Engineer: The target is D,D-heptose 1,7-bisphosphate phosphatase from unclassified Candidatus Omnitrophota: MKAVFIDRDGVINKDPVGWTQYNYVTEWKDFHFIPGALEALKILKKKGIKVIVASNQGGVNKGYYTREKLNEINNLMLEEIKKRGGEIEEVFYCIHRDEDNCDCRKPKPGMLETAAKKYGIDPKTAYFIGDAEKDVIAGKKIGCKTVLVLSGKTSLKSIENWPEKPDYVFNDLLGAVKRLTSGANFASSACGGQAKSGN

The starting binder is a nanobody, numbered sequentially rather than by an antibody scheme: EVQLVESGGGLVQPGGSLRLSCAASGFILKYLPMSWVRQAPGKGLEWIGRIFGLDHTEYNPSLQSLVTISRDNSKNTLYLQMNSLRAEDTATYYCAREDQYNPGAFDYWGQGTTVTVSS

Folding the sequences together gives this model.
């Protein structure tokens, strides 16, 4: 794994649906890092893995907040990530509504395609980590391995009805990153056995 | 409340086969990384293999020709098929759920089921 695509809402920060005025993060006070997200981003940086964010922010074209406000939130997020030892290579936002018929709004793969071309990323060597069906669909359209986290919109039970299933499911970004960066060979060592440390 | 309950152990002759079961409750087994681990008398823990994601499997290379891990998601049950059993396969067999935040560790274990391979 040399690169990872990550959704923002429900993965890096608390998903805004159900508790914010418009179901979007429209100001910094609504942005809350999910526990472990900053540590996960630090691990990815330490492993030399490029991190690219791809996020639908259709609230801008709906008039709930401005591009300037989105940029302000984005800069504060990136500043805190950097302060805590992580790094985001680039953040791609789609500000379009469904009726705008753009090419970038997930589940369309346009943001991922643009990022892959720009940074020379082979999608087959990358993962997309998201919290919703649209993320899984977008990732599969460009040939990524798909990872669903349960820290946002989606329950484990709800994915049974999806026509496109994720390759992996984890509780949150930290769980996903720790598993996916630890390599397959950790399982061939003696068991951790911490609950069974009768040795 | 997470529970893992192993069954299917017992006495078997050398060269025989046995299927162990692990019934999971309190969580949905599908997608989650689950392992089988064994402990022979007087020995340390030995990892057998795991199943994860869309039923991907990985095995301890020393055992991979002898074992098969599967699961039945409709029954929330994990299985270990063992073939061509030998006396050295005598052990207590555990199923365990892997800790997502500490890879190589397990956060829940069953009580185990004992397999004895003897003439």
């Amino acid at each position: 794994m040399k690169a990872v695509f990550i959704d923002r809402d429900g993965v890096i920060n608390k998903d805004p649906v159900g508790w914010t005025q418009y179901n979007y993060v429209t100001e910094w006070k609504d942005f809350h890092f999910i526990p472990g997200a900053l540590e996960a981003l630090k691990i990815l940086k330490k492993k030399g893995i490029k991190v690219i964010v791809a996020s639908n922010q259709g609230g801008v074209n709906k008039g709930y907040y401005t591009r300037e406000k989105l940029n302000e939130i984005n800069n504060l997020m990136l500043e805190e990530i950097k302060k805590r030892g992580g790094e985001i290579e680039e953040v791609f936002y789609c500000i379009h509504r469904d009726e705008d018929n753009c090419d970038c709004r997930k589940p369309k793969p346009g943001m991922l395609e643009t990022a892959a071309k720009k940074y020379g990323i082979d999608p087959k060597t990358a993962y997309f980590i998201g919290d919703a069906e649209k993320d899984v669909i977008a990732g599969k359209k460009i040939g990524c391995k798909t990872v669903l986290v349960l820290s946002g919109k989606t329950s484990l039970k709800s994915i049974e009805n999806w026509p496109e299933k994720p390759d992996y499911v984890f509780n949150d970004l930290l769980g996903a990153v720790k598993r996916l960066t630890s390599g397959a060979n950790f399982a061939s060592s003696a068991c951790g056995g911490q609950a069974k440390s009768g040795n | 409340e997470v529970q893992l309950v192993e069954s299917g152990g017992g006495l078997v002759q050398p060269g025989g086969s046995l299927r162990l079961s692990c019934a999971a409750s309190g969580f949905i087994l599908k997608y989650l990384p689950m392992s089988w681990v064994r402990q022979a008398p007087g020995k340390g823990l030995e990892w057998i293999g795991r199943i994860f994601g869309l039923d991907h499997t990985e095995y301890n290379p020393s055992l991979q020709s002898l074992v098969t891990i599967s699961r039945d998601n409709s029954k929330n049950t994990l299985y270990l098929q063992m073939n061509s059993l030998r006396a050295e396969d005598t052990a207590t067999y555990y199923c365990a759920r892997e800790d997502q935040y500490n890879p190589g560790a397990f956060d829940y274990w069953g009580q185990g089921t004992t397999v004895t391979v003897s003439s």

Analyst: All structures and binding effects here are computed estimates, untested by experiment.

Engineer: Does F52E in the binder's CDR2 weaken or strengthen the association?

Analyst: It is predicted to strengthen it. Phenylalanine rests against target Y168; glutamate keeps that contact and adds a salt bridge to target R179. Binder R50 lies near that arginine, so the negative charge may also ease their repulsion. This becomes the working design.

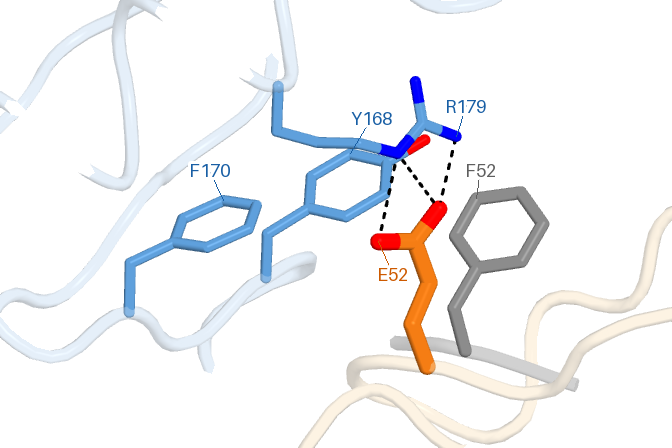
F52E beside target Y168, F170 and R179, with the old side chain gray, the new one orange and target residues blue. The close-ups each come from a single predicted structure, whose polar contacts are dashed; only those that persist from model to model count as bonds in the text.

Engineer: Does combining R50Y and L54W in CDR2 with P103L in CDR3 outperform the working design?

Analyst: No, predicted binding is far worse, so the mutations are dropped. Binder R50 touches target F186, L54 meets target K165 and D167, and P103 meets target K178 and S182. The variant has no reliable placement, and no single mutation can be blamed.

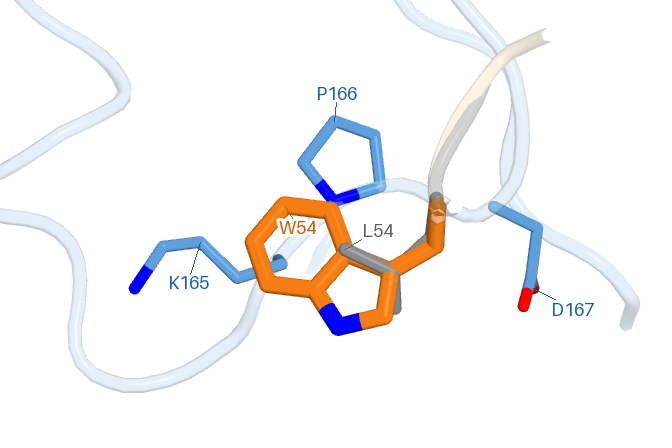
L54W laid onto the earlier design's pose, near target K165, P166 and D167.

Engineer: Does binding rise after E52Y?

Analyst: No, it falls sharply in the prediction, so E52 stays. Tyrosine cannot form the salt bridge to target R179, and no dependable pose emerges. Phenylalanine lacks that bridge too, so tyrosine's extra hydroxyl may be an additional problem.

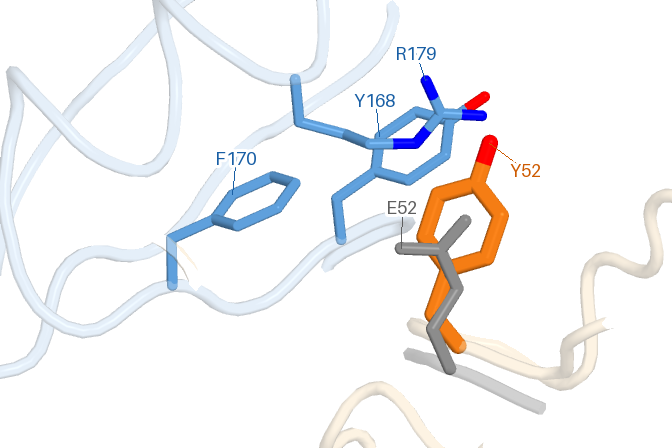
E52Y with target Y168, F170 and R179.

Engineer: Does L32Y in CDR1 loosen or tighten the association?

Analyst: It is expected to loosen it greatly, and leucine remains. L32 lies against target L156, whereas the tyrosine variant cannot be placed with confidence. The ring may be too bulky here.

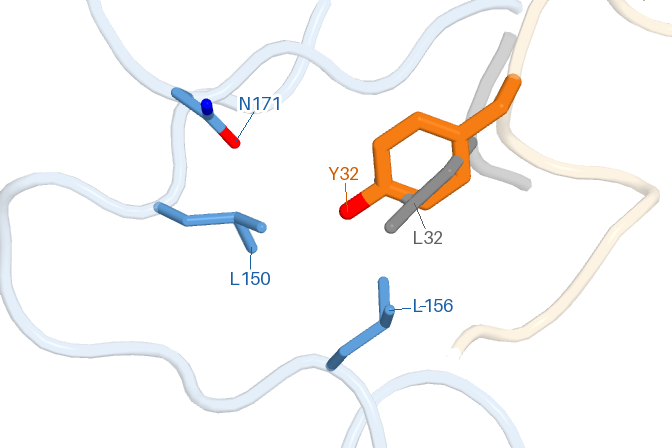
L32Y with target L150, L156 and N171.

Engineer: Is it fair to say Y101E in CDR3 outperforms the working design?

Analyst: No, it is predicted to underperform badly and is discarded. Y101 hydrogen-bonds to target D172, packs against D172, L174 and G175, and bonds through its backbone to K178. The variant's pose is uncertain, but glutamate probably sacrifices the ring's packing and brings like charge toward D172.

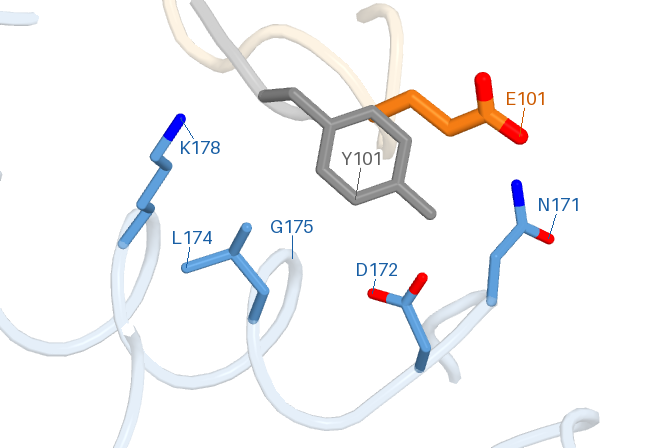
Y101E among target N171, D172, L174, G175 and K178.

Engineer: Tell me whether binding rises after Q100I, next door.

Analyst: No, computed binding drops steeply, so Q100 stays. Glutamine sits against target F170 and N171 and hydrogen-bonds to the N171 backbone. Isoleucine's branched, nonpolar side chain cannot supply that bond, which may explain why no convincing pose appears.

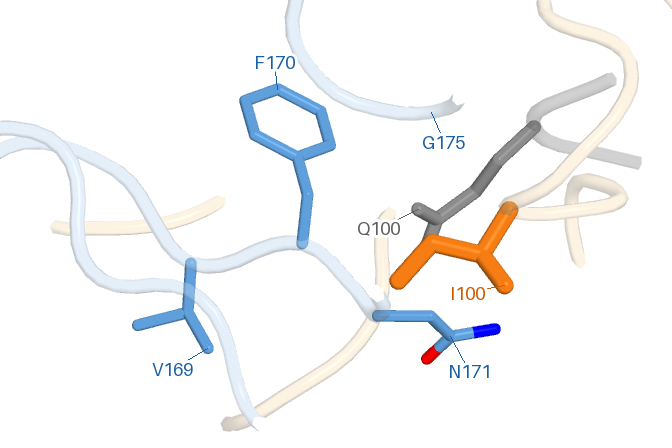
Q100I laid onto the earlier design's pose, with target V169, F170, N171 and G175.

Engineer: Does E98Y in CDR3 weaken or strengthen binding?

Analyst: It weakens modeled binding greatly and is set aside. E98 forms a salt bridge with target R179 in the starting design, but in the working design it rests on target F186. Lost charge or added bulk could matter; without a trustworthy pose, the contacts cannot say.

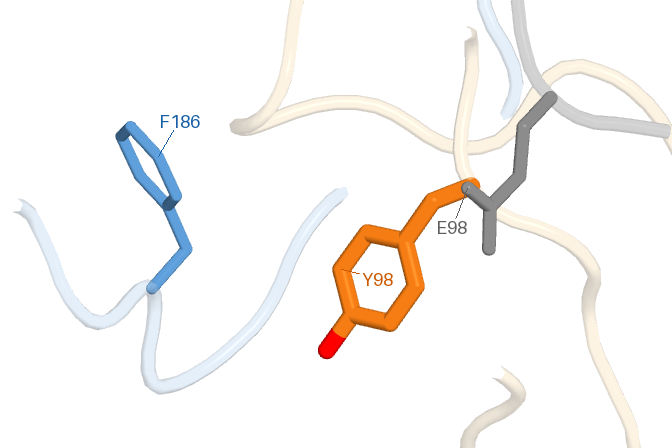
E98Y beside target F186.

Engineer: Does H56F in CDR2 do better than the working design?

Analyst: Yes, it is predicted to bind better and is carried forward. Histidine contacts target Y168 and hydrogen-bonds to the backbone of target D167. Phenylalanine gives up the bond and packs against both residues, while binder Y31 loses contact with target L156. Nonpolar packing here seems to outweigh those losses.

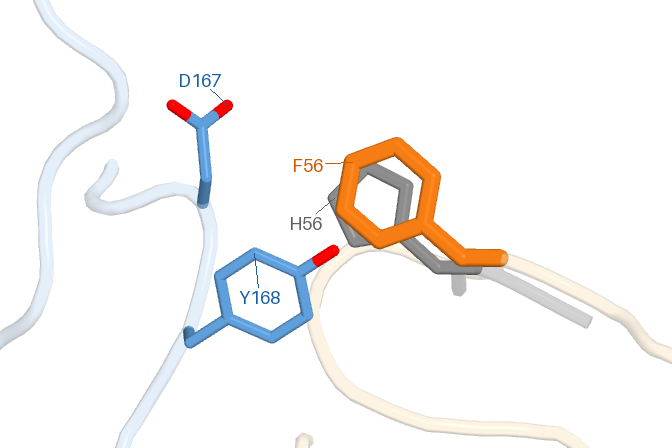
H56F with target D167 and Y168.

Engineer: Does binding rise with the neighboring T57K?

Analyst: No, it stays about flat in the prediction, so threonine remains. Neither side chain makes lasting contact with the target, which probably leaves the added charge with little to do.

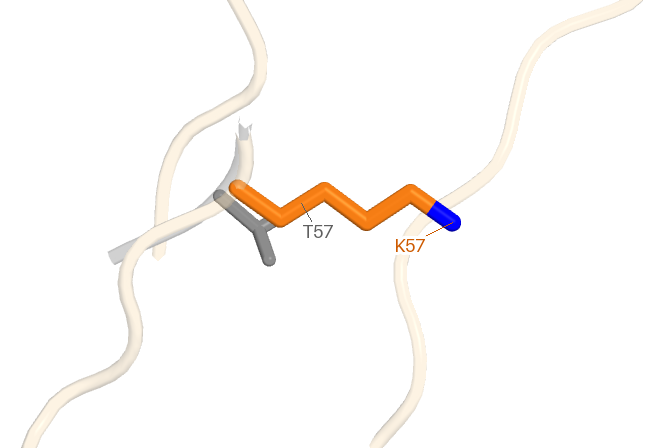
T57K, with no target residue close enough to be drawn.

Engineer: Do P103I, G104F and F106L, together in CDR3, weaken or strengthen the association?

Analyst: They are predicted to weaken it severely, and none is kept. Beforehand, P103 meets target K178 and S182, G104 grazes target F186 and A190, and F106 rests on A190. Afterward, the pose is unresolved. Replacing proline and glycine could reshape the loop, but this step isolates no mutation.

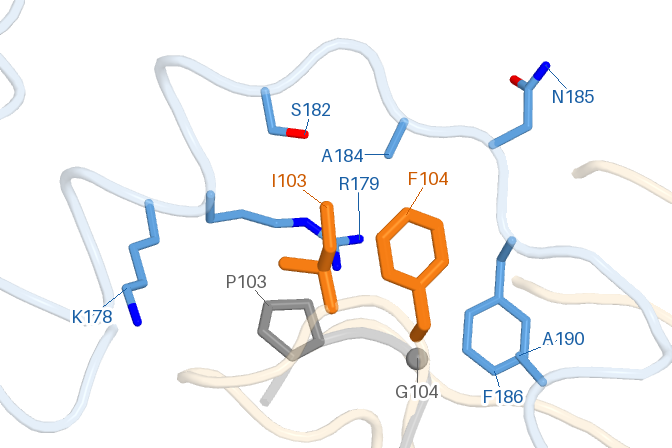
P103I and G104F near target K178, S182, F186 and A190.

Engineer: Would you say Y31L in CDR1 outperforms the working design?

Analyst: No, its expected binding is much poorer, so Y31 stays. Tyrosine contacts target I159, P166, Y168 and V169 and hydrogen-bonds to the P166 backbone. Leucine has neither the broad ring nor the hydroxyl, plausibly why the variant finds no clear seat.

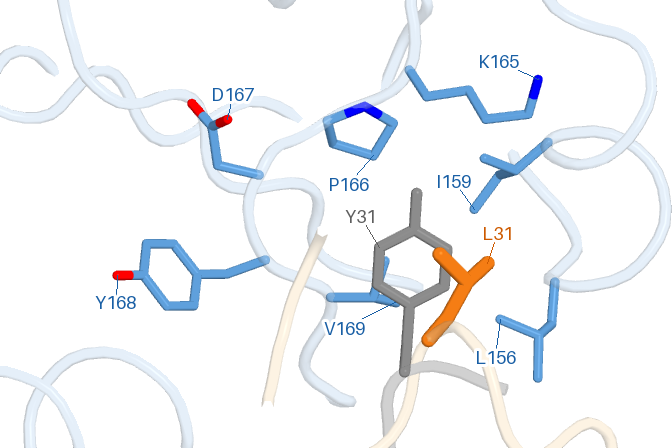
Y31L with target I159, P166, Y168 and V169.

Engineer: Does binding rise after P103N alone?

Analyst: No, it falls a long way in the model, and proline is retained. Its contacts with target K178 and S182 give way to an uncertain pose. Proline restricts the backbone, so it may hold CDR3 in a shape that asparagine cannot maintain.

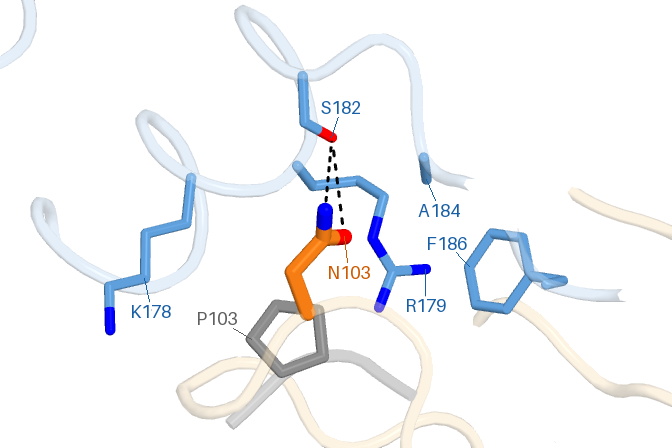
P103N near target K178, R179, S182 and F186.

Engineer: Do K30L and L32A in CDR1, plus E58D in CDR2, weaken or strengthen binding?

Analyst: They strengthen predicted binding, and all three enter the working design. K30 brushes target L156 and K165, while L30 brushes only L156. By this step L32 has no stable target contact, and neither does alanine. E58 skims target A184 and A187, whereas D58 makes no persistent contact. Elsewhere, binder Q100 gains packing against target G175. These small shifts do not clearly explain the gain, and the credit belongs to the set.

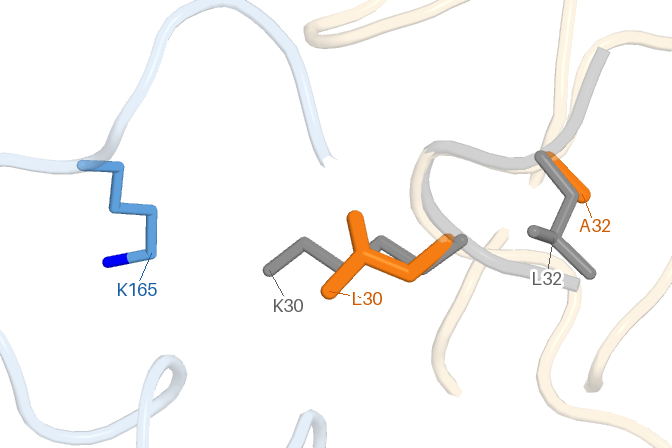
K30L and L32A with target K165.

Engineer: Does the reversion F56H outperform this working design?

Analyst: No, it is computed to bind less well, so F56 stays. Histidine recovers the hydrogen bond to the target's D167 backbone and still touches Y168, but loses the packing on D167. Again, packing appears to be worth more than that bond.

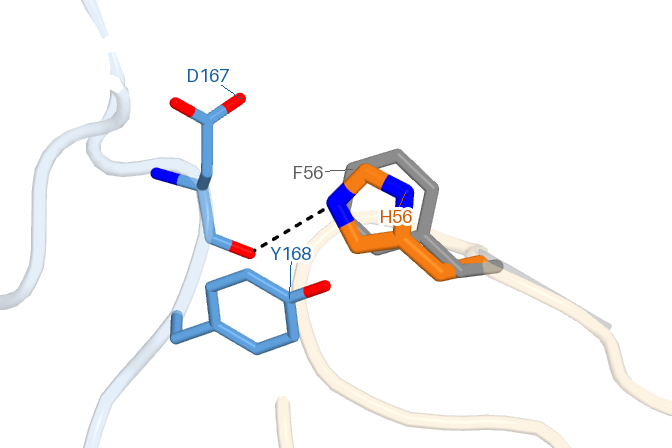
F56H with target D167 and Y168.

Engineer: Tell me whether binding rises after L54E in CDR2.

Analyst: No, a large fall is predicted, and leucine is kept. L54 lies against target K165 and D167 and shares a backbone-to-backbone hydrogen bond with D167. Glutamate yields no reliable pose. Despite the nearby lysine, it may be repelled by D167 or be costly to bury.

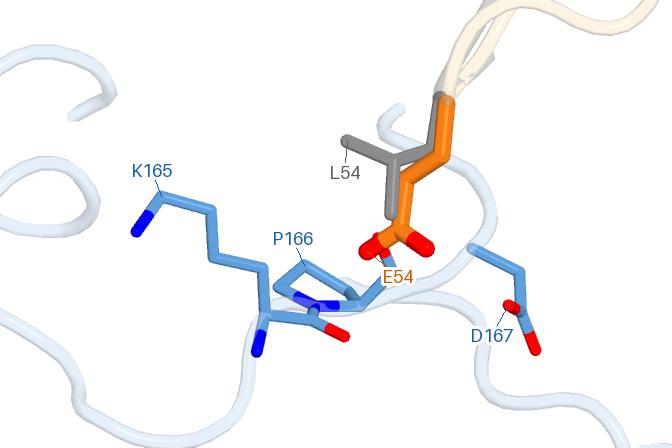
L54E laid onto the earlier design's pose, beside target K165, P166 and D167.

Engineer: Which design is best overall?

Analyst: The one carrying K30L, L32A, F52E, H56F and E58D, which has a confidently modeled interface and is predicted to bind far better than the start: EVQLVESGGGLVQPGGSLRLSCAASGFILLYAPMSWVRQAPGKGLEWIGRIEGLDFTDYNPSLQSLVTISRDNSKNTLYLQMNSLRAEDTATYYCAREDQYNPGAFDYWGQGTTVTVSS

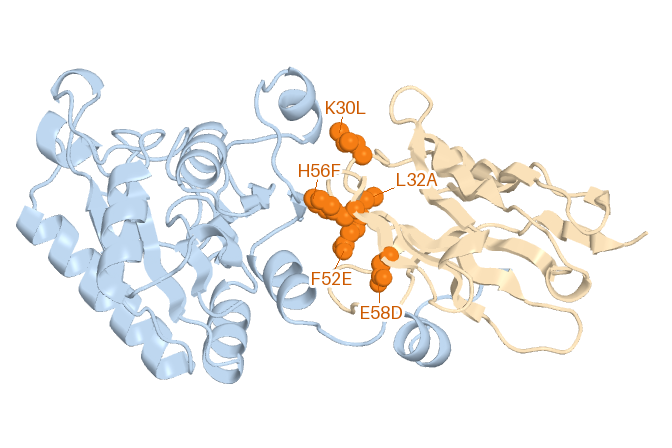
The whole final complex, with the target pale blue, the binder pale orange and side chains that differ from the start as orange spheres.

Engineer: What does this target want from a binder?

Analyst: The predictions favor an acidic side chain at binder position 52, facing target R179. Along target K165 to V169, they favor tyrosine at binder 31, leucine at 54 and phenylalanine over histidine at 56. In CDR3, they favor Q100 and Y101 for packing and hydrogen bonds at target N171 and D172, and P103 against target K178 and S182. Binder L45, W47, F106 and W109 add contacts between target F186 and K196, though none is tested alone.

L30, A32 and D58 are favored as a group, and lysine at 57 offers no clear gain. The predictions argue against tyrosine at binder 32, 52 or 98, glutamate at 54 or 101 near the target's aspartates, aliphatic replacements that strip the hydrogen bonds of Y31 or Q100, and giving up the proline at 103.